Engineer: The target is a lipocalin-like domain-containing protein from Hyphomicrobiales: MSAIRPACPRAKMNKAMLTFLVTIATLAALPTSARSQEAPEASLVGSWRLTAVYDQFTDGRRRDTWGNSPQGMLQFAANGLFTAAIMAGDRAPRAGTVPSDPVGPAFAYYGTYEVNTSAKTFTFHVQQSTWPQWNGATLNRTITELTSRSLKVVAAPIRDPQGGEFQPHLEFERIP

The starting minibinder is: NPYYRYLQDRMDEKFRRARENNVDVDEASQFARIFEDLMDEVDEDDDDDDDDDSEEDREELEEAKEQLYMEYRIFASF

In silico complex, binder last:
């Protein structure tokens, strides 16, 4: 049953300041490795378990958009492929459902990636996603910490329509 | 909520058109812009119909807007 509305009712909505554009243009070149005395660099390659995801507002407030205990994994392969998945922690089985029924927020996508070591960024080129609107998307992330055990990234700042500006933050630990 | 599918379909179409016209833009940036454009269109399409059920319809539309915001924001954060 669908309700057809010829005109959308009037709704009061604050128009938030707009978003920001693509920040870091990625360069094709693979930085060739450390030709020398740079401190030992940790590599993105490998498997990473999600340990935190939250929106950090400029006024100091944090918002846990994925809930209390999201679970997730991020994989970077040496051949340039990646896979990412996250699931909200409160997804309990529900009787009477089939595999395609939603049981809570979940999101996964895969494709290729590129790294810009001097800018400390990486870019995902999404080939397929559980939300098909993301197919073909380009997602840019800034690395704020990368060690042999830890990866922290932030996305570009986003204007919140209900006021304020925030950056999504994601934190991971390496899976040995 | 019946308005959620309507808003979702509109959002999907805006994403499709944006990709056809400008494939080099970060999709997170496109999401926020497209979402605001949709909200502006919905707000500007104020109709003069004052049916008896317009308050209930307004509440359902506002709930759908909030649901759309929360669902899309979740994906933009990952």

Analyst: All structures and binding changes here are computed predictions, not measurements.

Engineer: Binder Asp45 ends helix 2 and Asp46 follows it, neither in steady contact with the target. Do D45E and D46A make binding firmer?

Analyst: No, it is predicted to be about as firm. The pose shifts, but neither new residue engages the target. The starting design remains the parent sequence.

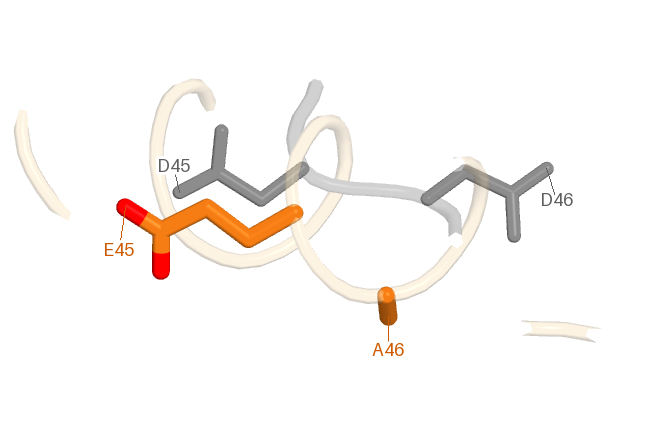
D45E and D46A in an overlay with old side chains gray and new ones orange; target residues, blue elsewhere, are too distant to draw. Throughout, dashed lines are the polar contacts of just the one model drawn; the description keeps to bonds found in a majority of the models.

Engineer: Binder Asp24, in a loop, and Ser29, in helix 2, also lack steady contacts. With D24V and S29A, does the binder hold on as well?

Analyst: Yes, about as well in the prediction. Ala29 only grazes target Ala156 and Val24 finds no partner, so neither is kept.

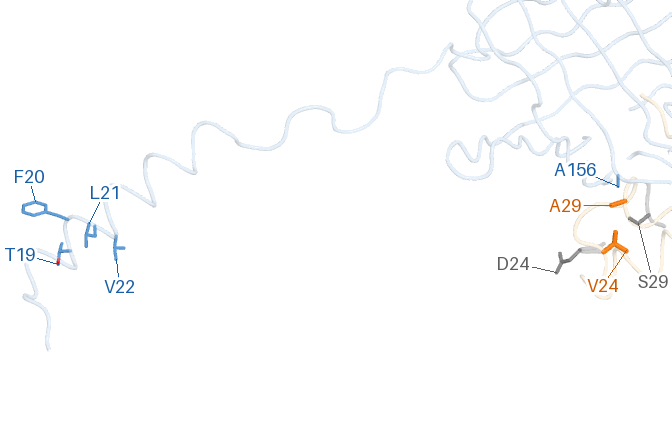
S29A and D24V with target Thr19 to Val22 and Ala156.

Engineer: Would Y3F and D43N, at noncontacting positions in helices 1 and 2, give me a better binder?

Analyst: No, a predicted equivalent, so the parent sequence stays. Both remain off the interface, where losing a hydroxyl or a charge probably matters little.

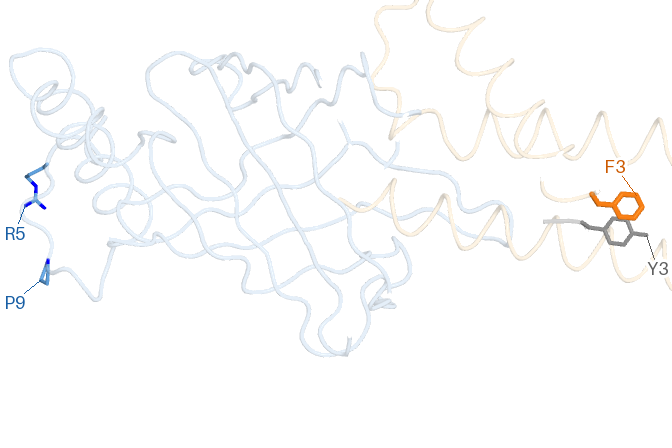
Y3F with target Arg5 and Pro9.

Engineer: Binder Asp26 hydrogen-bonds to target Asn140, while Glu27 rests on target Ala137 and pairs backbones with Thr138. How does Y3F with D26V and E27K look?

Analyst: Poor; predicted binding deteriorates, and no reliable pose emerges. Y3F was tolerated earlier, so the other substitutions are likelier causes: valine lacks aspartate's side-chain hydrogen bonding, and lysine reverses a charge.

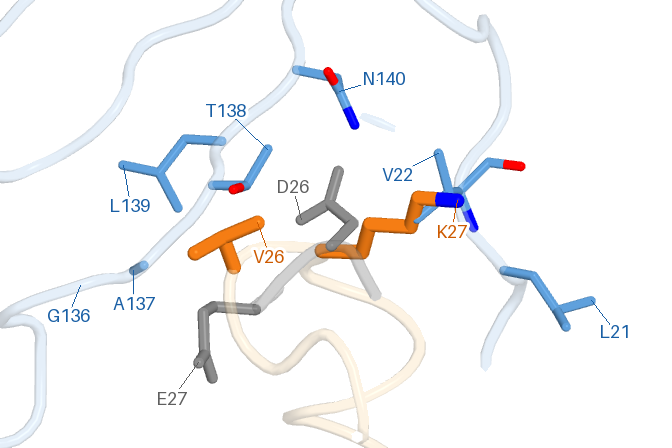
D26V and E27K overlaid on the parent's pose, with target Gly136 to Asn140.

Engineer: Binder Asp12 and Ala28 brush target Gln133 and Leu139 respectively, and Ala32 sits against target Ile158. True or false: a mutant with D12N, A28I and A32K binds about like the parent sequence?

Analyst: False; it is predicted to bind far worse, with no trustworthy pose. Larger side chains may crowd helix 2's contact face, and lysine would put charge against hydrophobic Ile158, but the substitutions aren't tested separately.

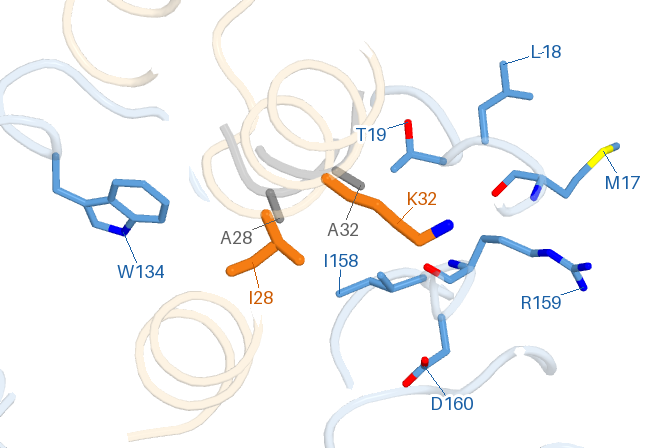
A28I and A32K overlaid on the parent's pose, with target Trp134 and Ile158 to Asp160.

Engineer: Are E27D, E66Q and I74L favourable? Besides Glu27, they replace two helix 3 residues: Glu66, without steady contacts, and Ile74, against target Thr65 and Trp66.

Analyst: Yes, favourable in the prediction, and this becomes the parent sequence. In a shifted pose, Asp27 adds a hydrogen bond to the target's Thr138 backbone, Gln66 bonds to target Gln162, and Leu74 also reaches target Pro105. Any of these could contribute.

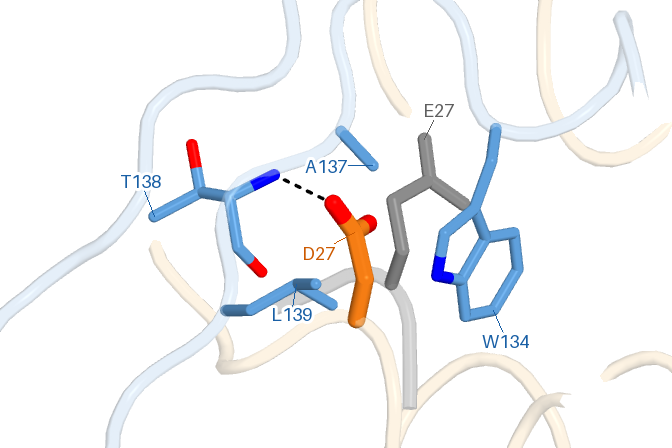
E27D with target Trp134, Ala137, Thr138 and Leu139.

Engineer: In helix 3, Arg73 hydrogen-bonds to target Thr65, close to the like charge of Arg63. Binder Phe75 lies against target Phe107 and Trp131. Do R73P and F75H tighten binding?

Analyst: No, predicted binding is far weaker, and the pose is too uncertain to read. Proline may disrupt the helix, and histidine is rather polar for that aromatic patch.

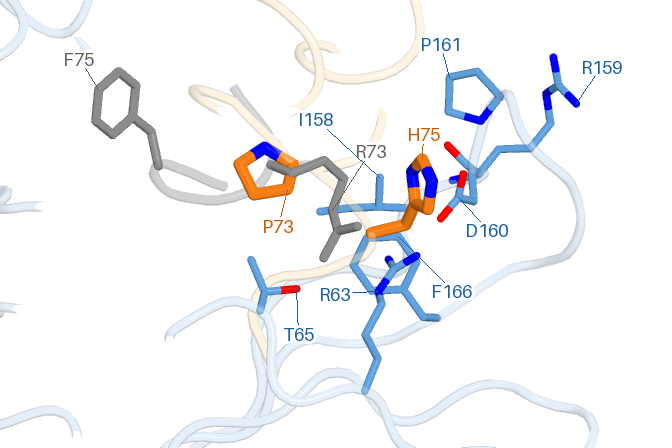
R73P and F75H overlaid on the parent's pose, with target Arg63, Thr65 and Phe166.

Engineer: In helix 1, Gln8 skims target Trp131 and Gln133, and Arg19 hydrogen-bonds to the target backbone at Gln133 and Gly136. Does the Q8S, R19E mutant hold on as well?

Analyst: No, it is expected to hold less well. Neither new residue keeps steady contact, and binder Phe15 leaves target Trp134. Glutamate cannot donate hydrogen bonds to backbone carbonyls as arginine can, which may explain the loss.

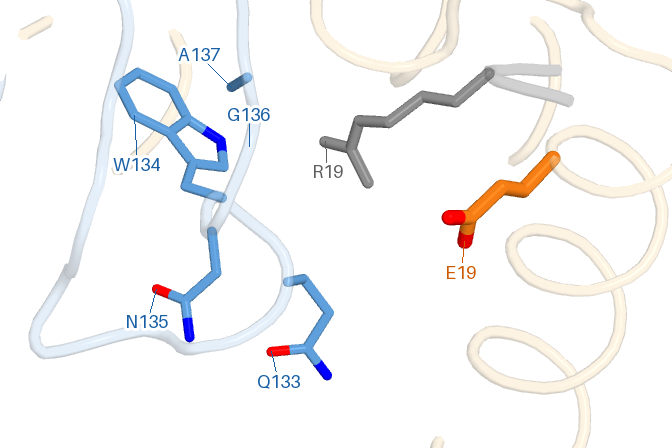
R19E with target Gln133 to Ala137.

Engineer: Binder Asp12 now rests on target Gln133, and Tyr72, in helix 3, on target Trp131. Would D12N with Y72W be a better binder?

Analyst: Yes, a better one by prediction, and both are kept. Asn12 stays on Gln133. As the pose shifts, Trp72 lies against target Ile158, Asp160, Pro161 and Phe166, while binder Phe31 takes up Trp131. The larger ring plausibly covers more hydrophobic surface, though its effect isn't isolated.

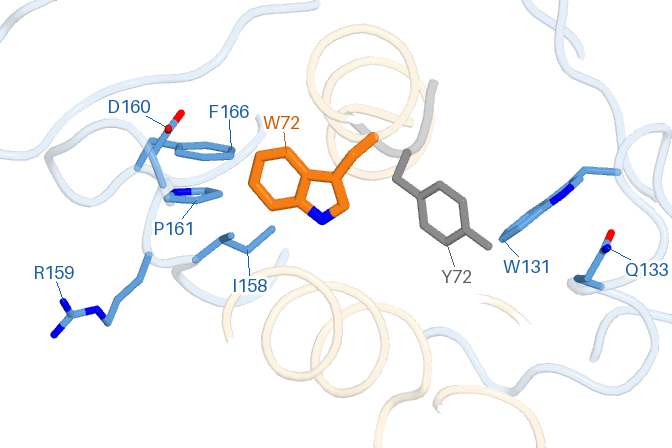
Y72W with target Trp131, Ile158 to Pro161 and Phe166.

Engineer: Binder Ala32 contacts target Ile158, and Ala76, in helix 3, lightly touches Ile158 and Pro168. How do A32F and A76Y look?

Analyst: Very poor; predicted binding falls sharply. Phe32 spreads along target Ile158 to Pro161 and Tyr76 meets target Trp134, but the pose moves, and binder Asn12, Phe15 and Arg19 lose contacts. The added bulk may pry helix 1 away.

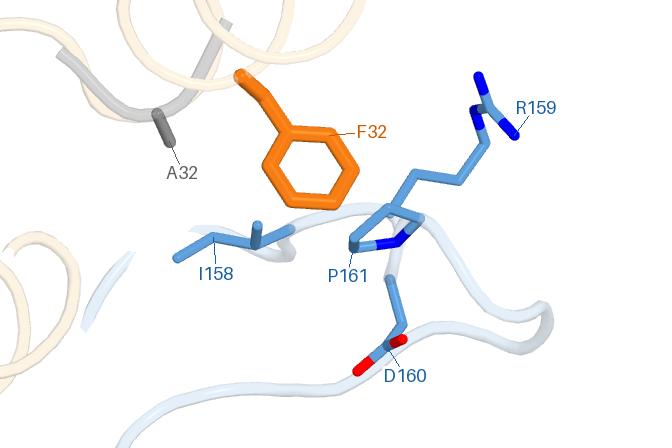
A32F with target Ile158 to Pro161.

Engineer: Binder Phe35, in helix 2, touches target Pro161, and Phe75 touches target Phe107 and Trp131. True or false: F35M with F75I leaves binding about equal?

Analyst: False; binding is predicted to improve, giving a new parent sequence. Met35 keeps Pro161, while Ile75 keeps its partners and adds target Trp134. Its branched shape may suit this aromatic cluster, though Met35 could also help.

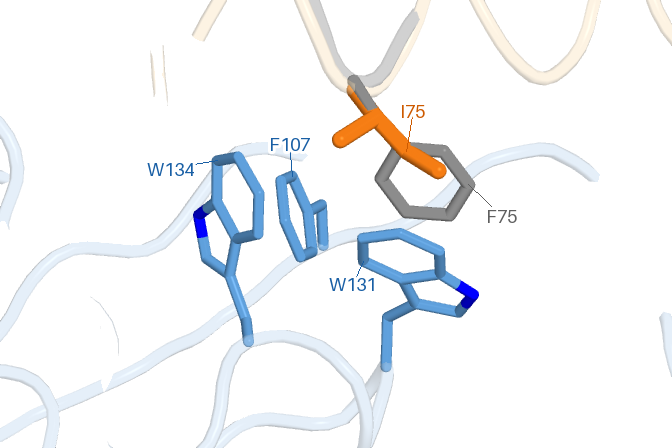
F75I with target Phe107, Trp131 and Trp134.

Engineer: Are R73H and I75L favourable? They replace the arginine bonded to target Thr65 and that same isoleucine.

Analyst: No, they are predicted to be unfavourable. His73 avoids the like-charge pairing with target Arg63 but loses the Thr65 hydrogen bond, and Leu75 misses target Trp134. Binder Asn12 also loses a hydrogen bond to target Gln133. Shape may matter at position 75 beyond hydrophobicity alone.

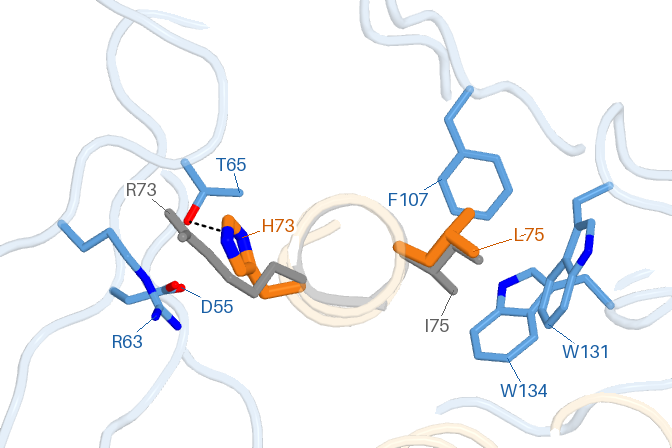
R73H and I75L with target Arg63, Thr65, Phe107, Trp131 and Trp134.

Engineer: Binder Asp24 and Asp40, the latter in helix 2, have no steady partners. Do D24G and D40A make the grip firmer?

Analyst: No, the computed grip is about the same. Neither replacement engages the target, and the parent sequence keeps both aspartates.

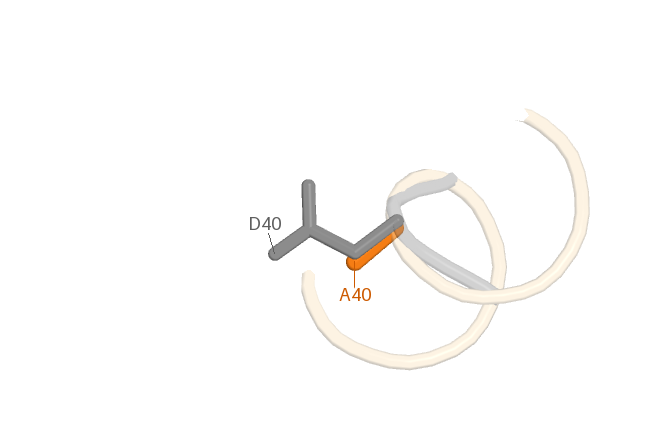
D40A, with no target residue near enough to draw.

Engineer: In helix 2, Ala28 grazes target Trp134, Thr138, Leu139 and Arg141, while Glu36 forms a salt bridge with target Arg159 and touches Pro161. Does the A28T, E36N mutant hold on as well?

Analyst: Yes, even better in the prediction, so both carry forward. Thr28 hydrogen-bonds to Arg141, which binder Phe78 releases. Asn36 bonds to Arg159's backbone and side chain, and binder Asp40 takes over the salt bridge, though Met35 leaves Pro161. The rearranged polar network may explain the gain.

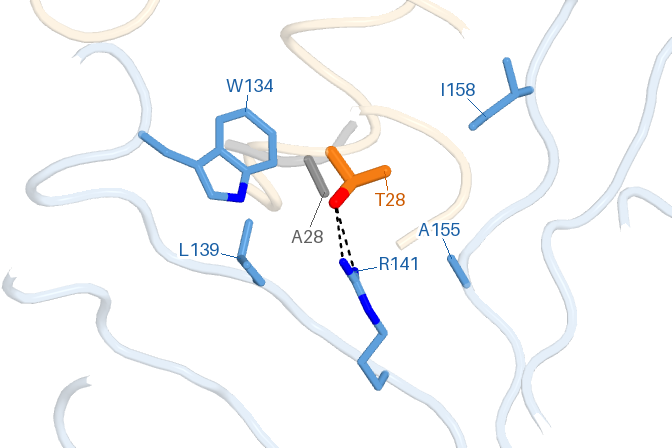
A28T with target Trp134, Leu139, Arg141, Ala155 and Ile158.

Engineer: In helix 1, Met11 just reaches target Trp131, and Phe15 lies on Trp131, Gln133 and Trp134. Binder Asn36 bonds to target Arg159. Would M11F, F15Y and N36L give a better binder?

Analyst: No, an equivalent one is predicted, and the parent sequence stands. Phe11 settles on Trp131 and Tyr15 keeps the same partners. Leu36 retains packing without the hydrogen bonds, and binder Asp40's salt bridge goes. Gains and losses may cancel.

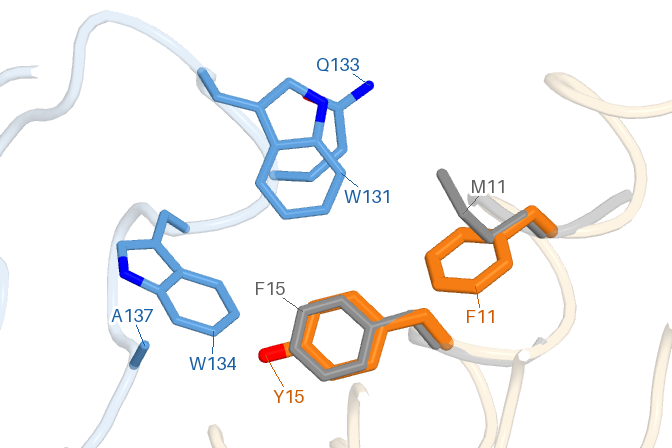
M11F and F15Y with target Trp131, Gln133, Trp134 and Ala137.

Engineer: Binder Leu74 sits against target Thr65, Trp66 and Pro105, with a backbone hydrogen bond to Trp66. How does L74Y look together with N36W, at the Arg159 contact?

Analyst: Poor; predicted binding weakens. Both rings keep the same neighbours, but the hydrogen bonds at position 36 and the backbone bond to Trp66 disappear, as does Asp40's salt bridge. Leu36 shed the same Arg159 bonds without a net penalty, so bulk or the change at 74 may matter more.

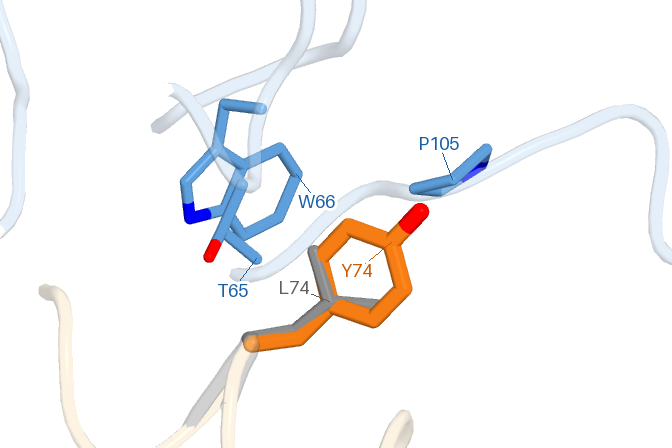
L74Y with target Thr65, Trp66 and Pro105.

Engineer: Which design is best overall, and what does this target want?

Analyst: The best carries D12N, E27D, A28T, F35M, E36N, E66Q, Y72W, I74L and F75I, and is predicted to bind far better than the start: NPYYRYLQDRMNEKFRRARENNVDVDDTSQFARIMNDLMDEVDEDDDDDDDDDSEEDREELEEAKQQLYMEWRLIASF

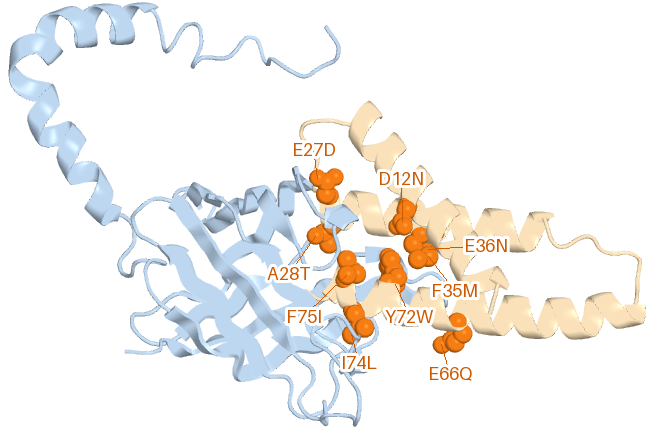
The final complex, target pale blue and binder pale orange, with substituted side chains as orange spheres.

Analyst: The predictions favor hydrophobic side chains fitted to each patch. Binder Phe15, Phe31 and Ile75 cover target Trp131 and Trp134. Binder Trp72 meets target Ile158, Pro161 and Phe166, and Leu74 meets Trp66 and Pro105. Binder Phe78, never varied, nestles among target Ile86, Phe107, Tyr109 and Leu170.

Around these, they favor polar partners: a donor like Arg19 for the target backbone near Gln133, Asp26 and Asp27 along target Thr138 to Asn140, and small, polar Thr28 for target Arg141. Binder Asn36 and Asp40 suit target Arg159, Gln66 suits Gln162, Tyr69 suits Arg63 and Asp160, and Arg73 suits Thr65.

They argue for keeping Ala32 and Ala76 small, and against charge reversal at 19 or 27, proline in helix 3, histidine or leucine at 75, and large rings at 36 and 74. Substitutions away from the interface change little. Every mutant combines substitutions, so these single-position preferences remain inferences.